# Nanobody replacements against an FHA domain-containing protein

The target is an FHA domain-containing protein from Gammaproteobacteria.

Target sequence: MPSKTSFKTYSVGRGSDVDIQISGQSVSRHHLELTATNDGRYYLIDANSSSGTQIQRGGNWESINQGFVTANDTLLLGKESIQIQQLLSKMKH

Starting nanobody, numbered sequentially along the chain: QVQLVESGGGLVQAGGSLRLSCAASGFTSPISIMAWYRQAPGKEREWVAAINVPLGLTKYADSVKGRFTISRDNAKNTVYLQMNSLKPEDTAVYYCYVRARGKYWGQGTQVTVSA

Computed backbone of the complex, before any changes:
């Protein structure tokens, strides 16, 4: 059979055991999970973080529990701001 | 309190089928991955199949592709592994795995496939 859409899910947080580590005391040890699909979509889940996850929409910060995101979206993890593409550049294969 | 309860294991002849279930309860954080691993005597635990819960996407180890199907009941937080065309090499303890704000393992259920 031809390949189905595949995925890889990355943990993001301050902890040493996550796949993508972000510095900052306001960032939970396991803050969110980011799934990348081989067809170019990204899906974010806040992992019930202490400070929550926000995403910038139309110049405003909005809370996000889960949903699709794009590489150009900017997140706020506690007090730490980062673009999705910056997270992606920190991933290891 | 988080609990993972596997069921459905047992003894079956080669070529037969079994359906494993794993009921997940007590999770307060969103579940991102539900999966099955297995461990045969004297071998390391190996990944078998996974489902990304929000997207419903599945993937399988090469050794089980075409024979095993992972699926999920959204209403019950239960993951299944339908195992068809079973081989003696599939004999192992099968473990349910859930990833949320942590990594959680079930106690395991024995699957024994006789020649």
């Amino acid at each position: 059979m031809p390949s189905k859409t595949s995925f890889k899910t990355y943990s993001v947080g301050r902890g040493s055991d996550v796949d993508i580590q972000i510095s900052g005391q306001s960032v939970s040890r396991h803050h969110l999970e980011l799934t990348a699909t081989n067809d170019g979509r990204y899906y974010l889940i806040d992992a019930n973080s202490s400070s929550g996850t926000q995403i910038q929409r139309g110049g405003n910060w909005e809370s996000i529990n889960q949903g699709f995101v794009t590489a150009n979206d900017t997140l706020l993890l506690g007090k730490e701001s980062i673009q999705i593409q910056q997270l992606l550049s920190k991933m290891k294969h | 309190q988080v609990q993972l309860v596997e069921s459905g294991g047992g003894l079956v002849q080669a070529g037969g089928s079994l359906r494993l279930s794993c009921a997940a309860s007590g999770f307060t954080s969103p579940i991102s991955i539900m999966a099955w691993y297995r461990q045969a005597p004297g071998k390391e635990r190996e990944w078998v199949a996974a489902i990304n819960v929000p997207l419903g996407l599945t993937k399988y180890a090469d050794s089980v592709k075409g024979r095993f199907t992972i699926s999920r009941d959204n209403a019950k937080n239960t993951v299944y592994l339908q195992m068809n065309s079973l081989k003696p090499e599939d004999t192992a303890v099968y473990y349910c795995y859930v990833r949320a704000r942590g990594k959680y393992w079930g106690q395991g259920t024995q699957v024994t496939v006789s020649a």

All structures and effects described here are computed predictions, and none has been measured in an experiment.

## I to V at position 33, G to R at position 102

Nanobody I33 in CDR1 rests against target F7 and T9, while G102 in CDR3 only grazes target H30. What happens when they become V and R?

Result: Predicted binding is improved, and this design becomes the baseline. V33 and R102 touch those same residues only lightly, and nanobody N52 loses its hydrogen bond to target T9. These contacts do not explain the gain.

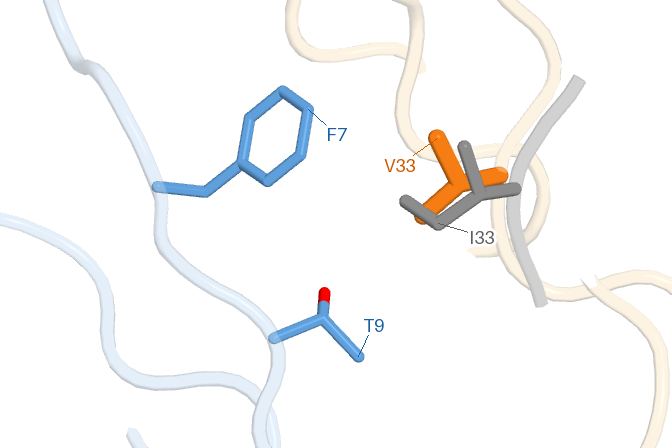
I to V at position 33, with the old side chain gray, the new one orange, and target F7 and T9 blue. These views use one predicted model apiece and draw its polar contacts as dashes; only those that persist from model to model count as bonds in the text.

## L to F at position 57, R to K at position 102

L57 in CDR2 lies against target T5 and F7, and R102 brushes target H30. How do F and K compare?

Result: The modelled interaction gets weaker, so the baseline stands. F57 trades target T5 for T37 and D39, K102 finds no lasting partner, and nanobody N52 loses its hydrogen bond to target T35. Either replacement could be responsible.

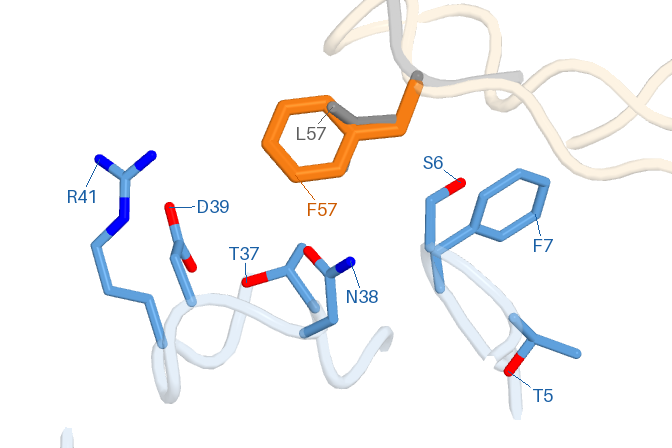
L to F at position 57, among target residues including T5, F7, T37 and D39.

## S to H at position 32

S32 in CDR1 hydrogen-bonds to target E33. Can H, also a hydrogen-bond donor, do that job?

Result: The replacement is predicted to be severely damaging and is dropped. No reliable binding arrangement emerges. The ring may be too bulky for a spot that suits a small hydroxyl.

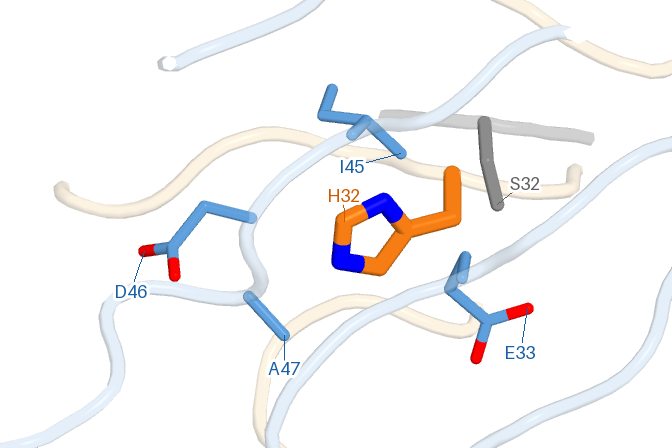
S to H at position 32, with target E33, I45, D46 and A47.

## P to L at position 54

P54 in CDR2 sits against target Y43 and I45. What does a more flexible hydrophobic residue do here?

Result: Predicted binding is essentially unchanged, and the baseline keeps P. L54 covers the same target residues, suggesting that nonpolar contact matters more here than the proline ring itself.

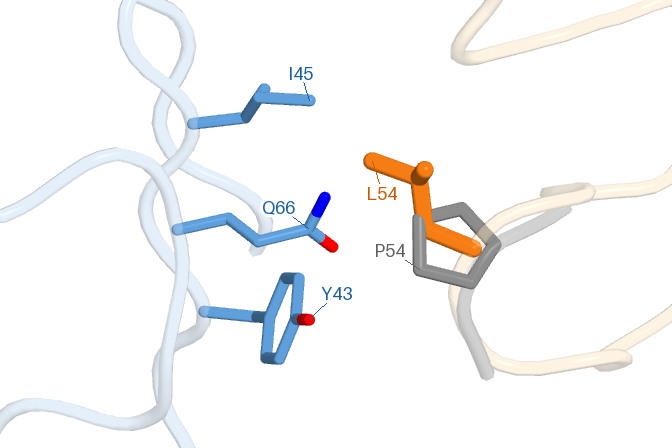
P to L at position 54, with target Y43, I45 and Q66.

## S to P at position 32, V to I at position 33

S32 donates its hydrogen bond to target E33, while V33 makes only faint contact with target F7 and T9. What follows from P and I in their places?

Result: This design is predicted to bind far more weakly and is set aside. I33 meets F7 and T9 more fully, but P32 lies against target E33 and I45 without a hydrogen bond. The nanobody shifts, and its K59 loses a bond to the target F7 backbone. Losing the serine hydroxyl is a plausible cause, though this pair cannot establish it.

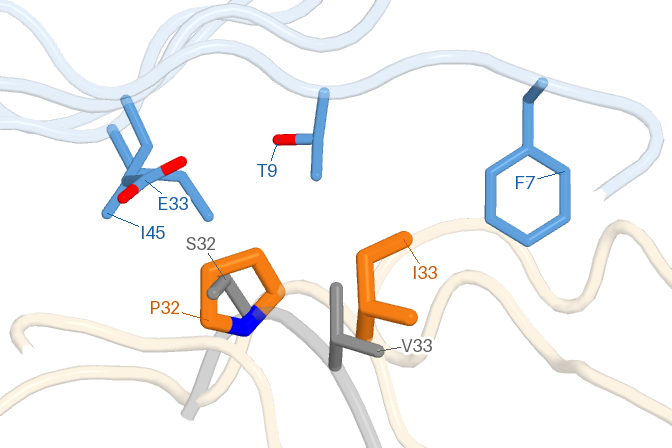
S to P at position 32 and V to I at position 33, with target F7, T9, E33 and I45.

## R to G at position 101

R101 in CDR3 touches target A47 and hydrogen-bonds to its backbone. What if the side chain is removed?

Result: The modelled interaction gets much stronger, making this the new baseline. The G101 backbone hydrogen-bonds to target E33, nanobody S29 takes over the bond to the A47 backbone, and R102 settles against target H30. Glycine probably gives the loop the room and flexibility to approach E33.

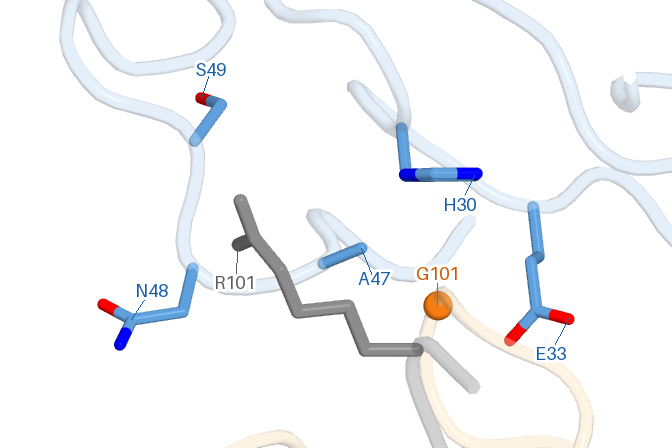
R to G at position 101, with target H30, E33, A47, N48 and S49.

## S to G at position 32

The S32 hydroxyl bonds to target E33, now also a partner of the nanobody's G101 backbone. How does G fare at position 32?

Result: Predicted binding is sharply reduced, so S stays. G32 hardly reaches target E33 or I45, and nanobody R99 loses its salt bridge to E33. The hydroxyl appears to help organize the polar network around this carboxylate.

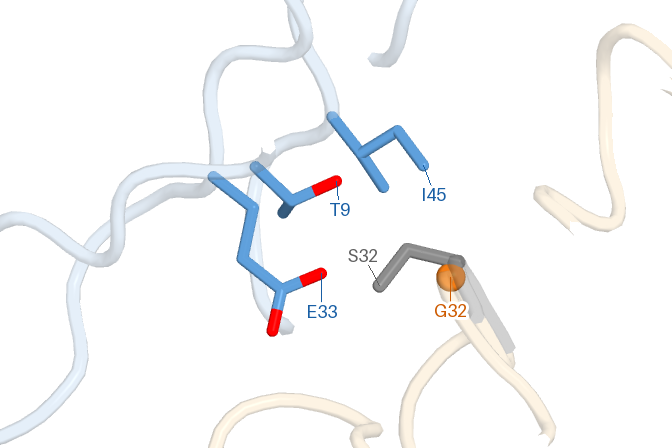
S to G at position 32, with target T9, E33 and I45.

## R to T at position 102

R102 lies against target H30, close to the like charge of target R29. What is the effect of a short, neutral T?

Result: The design is predicted to bind more weakly and is not kept. T102 retains the H30 contact and hydrogen-bonds to target D17, so the contacts give no clear reason. Arginine's reach and charge may be worth more than any repulsion costs.

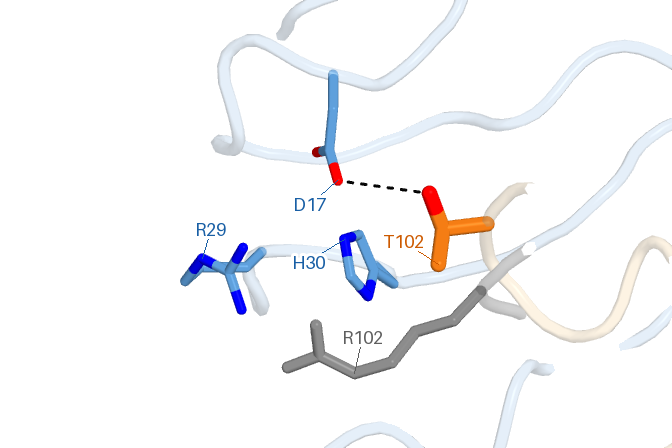
R to T at position 102, with target D17, R29 and H30.

## L to P at position 57, R to I at position 102

L57 contacts target T5 and F7, and R102 contacts target H30. What do P and I make of these sites?

Result: The modelled interaction weakens, leaving the baseline in place. P57 keeps only F7, while I102 still meets H30. Nanobody framework residue W47 reaches target K4 and T5, but hydrogen bonds from nanobody N52 to target T35 and from K59 to the target F7 backbone disappear. The cost cannot be assigned to one replacement.

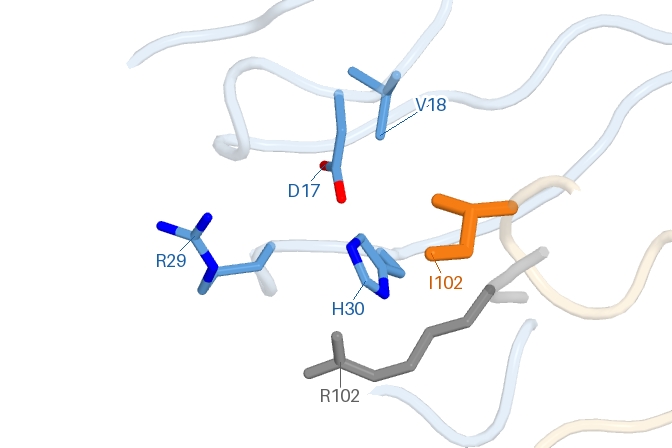
R to I at position 102, with target D17, V18, R29 and H30.

## P to G at position 30, S to N at position 32

In CDR1, P30 leans on target I45 and S32 bonds to target E33. How does the loop do with G and N?

Result: Predicted binding is reduced, and neither replacement is carried forward. N32 preserves the E33 hydrogen bond and touches I45, but G30 nearly loses contact with I45. Less nonpolar contact or a looser loop could explain the decline, although N32 may contribute.

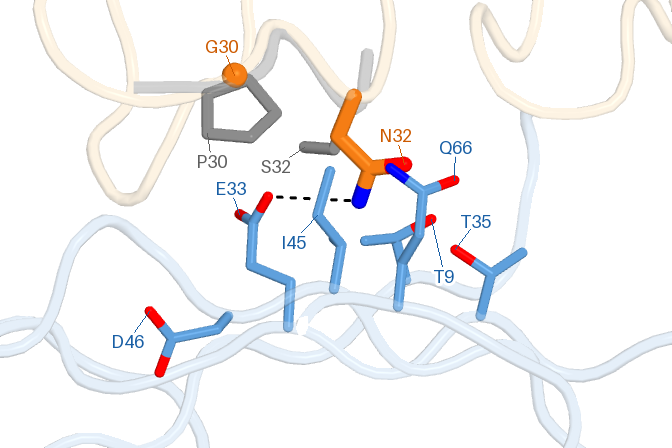
P to G at position 30 and S to N at position 32, near target residues including E33 and I45.

## S to T at position 29, V to I at position 33

S29 in CDR1 touches target A47 and hydrogen-bonds to its backbone, while V33 rests on target T9. What does an extra carbon on each do?

Result: The pair is predicted to be damaging, so the baseline holds. I33 adds contact with target F7. T29 touches target A47 and N48 but lacks the backbone bond, perhaps because branching turns its hydroxyl away. That loss is a possible cause, though it is not isolated.

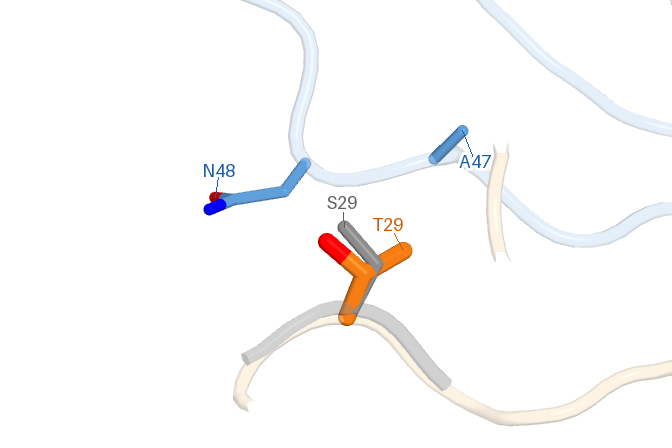
S to T at position 29, with target A47 and N48.

## V to I at position 33, L to D at position 57

V33 touches target T9, and L57 touches target T5 and F7. What comes of pairing I with an acidic D?

Result: This design is predicted to bind more tightly and becomes the baseline. Both new residues contact F7, as does nanobody A50, while framework W47 meets target T5 and S6. The hydrogen bonds from nanobody N52 to target T35 and K59 to the target F7 backbone are lost.

Closer packing around this target loop may compensate, but a similar exchange accompanied weaker predicted binding in the P57 design. Neither replacement can take sole credit.

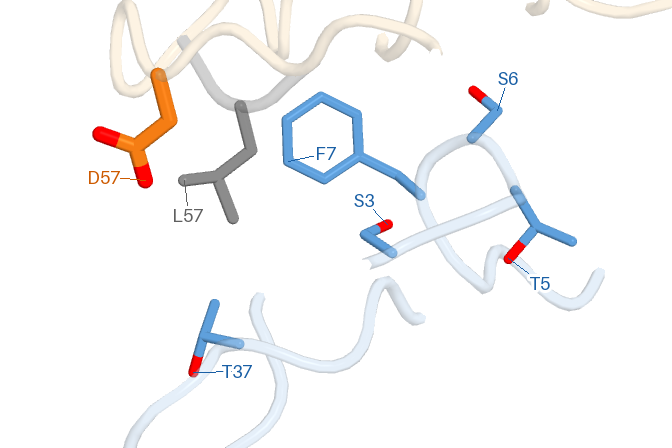
L to D at position 57, with target S3, T5, S6, F7 and T37.

## P to Q at position 54, D to L at position 57

P54 lies against target Y43 and I45, and D57 against target F7. What happens with Q at the first site and L restored at the second?

Result: Predicted binding falls steeply, and the baseline is retained. Q54 touches the same residues and L57 regains target T5, but the nanobody shifts. Its N52 and K59 hydrogen bonds return, while the W47 and A50 contacts vanish. A polar amide may suit the Y43 and I45 patch less well than P or L, and losing D57 may add to the cost.

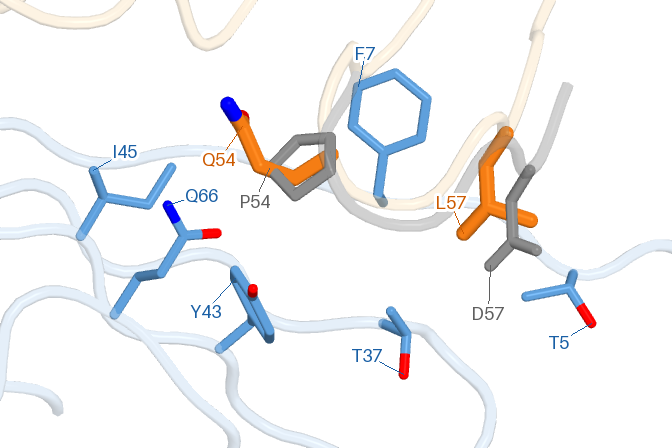
P to Q at position 54 and D to L at position 57, near target residues including T5, F7, Y43 and I45.

## N to H at position 52, G to L at position 101

N52 in CDR2 touches target F7, and the G101 backbone bonds to target E33. How do the larger H and L perform?

Result: The modelled interaction gets weaker, and both are discarded. H52 adds target T35 and Y43, while L101 meets target H30 and A47 without the E33 bond. Nanobody S29 loses its hold on A47, and R102 loses a hydrogen bond to H30. As with arginine, a side chain at position 101 may crowd out these interactions, though H52 could share the blame.

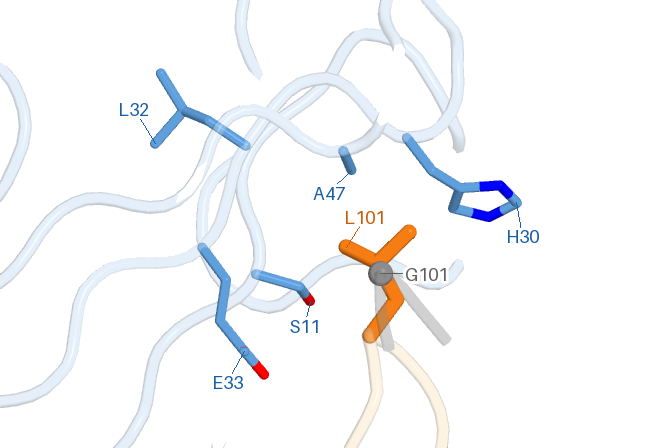
G to L at position 101, with target S11, H30, L32, E33 and A47.

## R to V at position 99, R to H at position 102

In CDR3, R99 touches target T9 and forms salt bridges with target D19 and E33. R102 now bridges to target D17 and hydrogen-bonds to target H30. Can V and H stand in?

Result: Predicted binding is greatly reduced, so both arginines stay. V99 only skims T9 and E33, and H102 touches H30 without the polar bonds. Losing the salt bridges to this acidic surface is the likely reason.

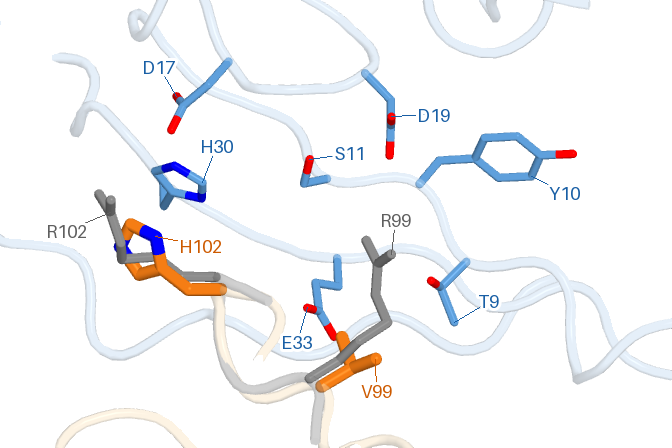
R to V at position 99 and R to H at position 102, near target residues including D17, D19, H30 and E33.

## R to E at position 99, G to R at position 101

R99 pairs with target D19 and E33, and the G101 backbone also bonds to E33. What if position 99 turns negative and position 101 positive?

Result: The combination is predicted to be highly damaging and is rejected. The complex cannot be modelled with confidence. E99 would probably repel the target carboxylates, and R101 undoes an earlier predicted gain.

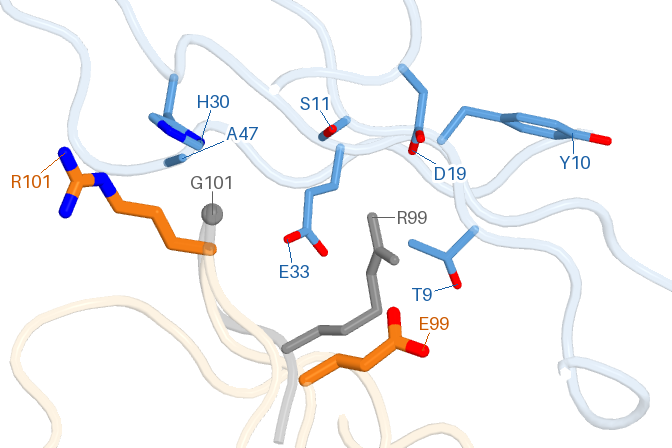
R to E at position 99 and G to R at position 101, near target residues including D19, H30 and E33.

## I to A at position 33, G to Q at position 101

I33 rests on target F7, while G101 offers its backbone to target E33. What is the effect of A and Q?

Result: This design is predicted to bind much more weakly, and the baseline is unchanged. Its placement on the target is too uncertain to read contacts from. A33 may be too short to reach F7, and Q101 may crowd the loop.

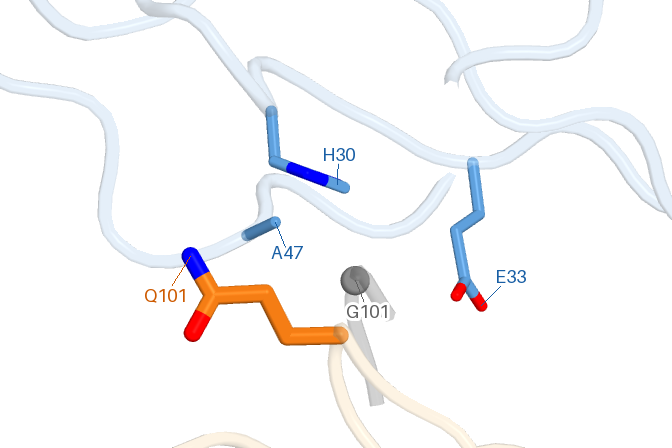
G to Q at position 101, with target H30, E33 and A47.

## What does this target want from a binder?

The best design carries L to D at position 57, R to G at position 101 and G to R at position 102, with position 33 back at I. It has a confidently modelled interface and is predicted to bind far more tightly than the starting nanobody.

Final sequence: QVQLVESGGGLVQAGGSLRLSCAASGFTSPISIMAWYRQAPGKEREWVAAINVPLGDTKYADSVKGRFTISRDNAKNTVYLQMNSLKPEDTAVYYCYVRAGRKYWGQGTQVTVSA

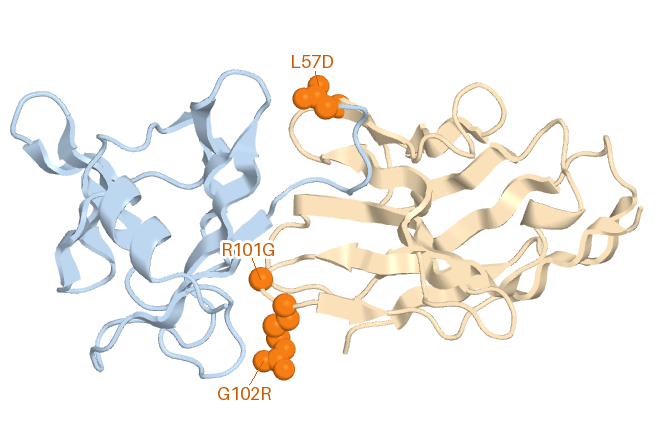
The whole final complex, with the target pale blue, the nanobody pale orange, and side chains that differ from the start as orange spheres.

The predictions favor a polar network around target E33, made of the nanobody's small S32 hydroxyl, the G101 backbone and positively charged R99. They also favor long, basic CDR3 side chains facing the acidic residues: nanobody R99 and K103 pair with target D19, and R102 with target D17. In CDR1, S29 supplies a hydrogen bond to the target A47 backbone.

Around this network, the predictions favor nonpolar contact. Nanobody P30, P54 and L55 cover the patch formed by target Y43, I45 and F68, with L tolerated at position 54. Nanobody I33, A50, N52, D57 and K59 surround target F7, while W47 lies along the preceding target loop.

The clearest things to avoid are H or G at nanobody position 32 and R at position 101. Shortening R102 to T is also unfavorable. Evidence from paired replacements further argues against other large residues at position 101 and against removing or reversing the charge at position 99.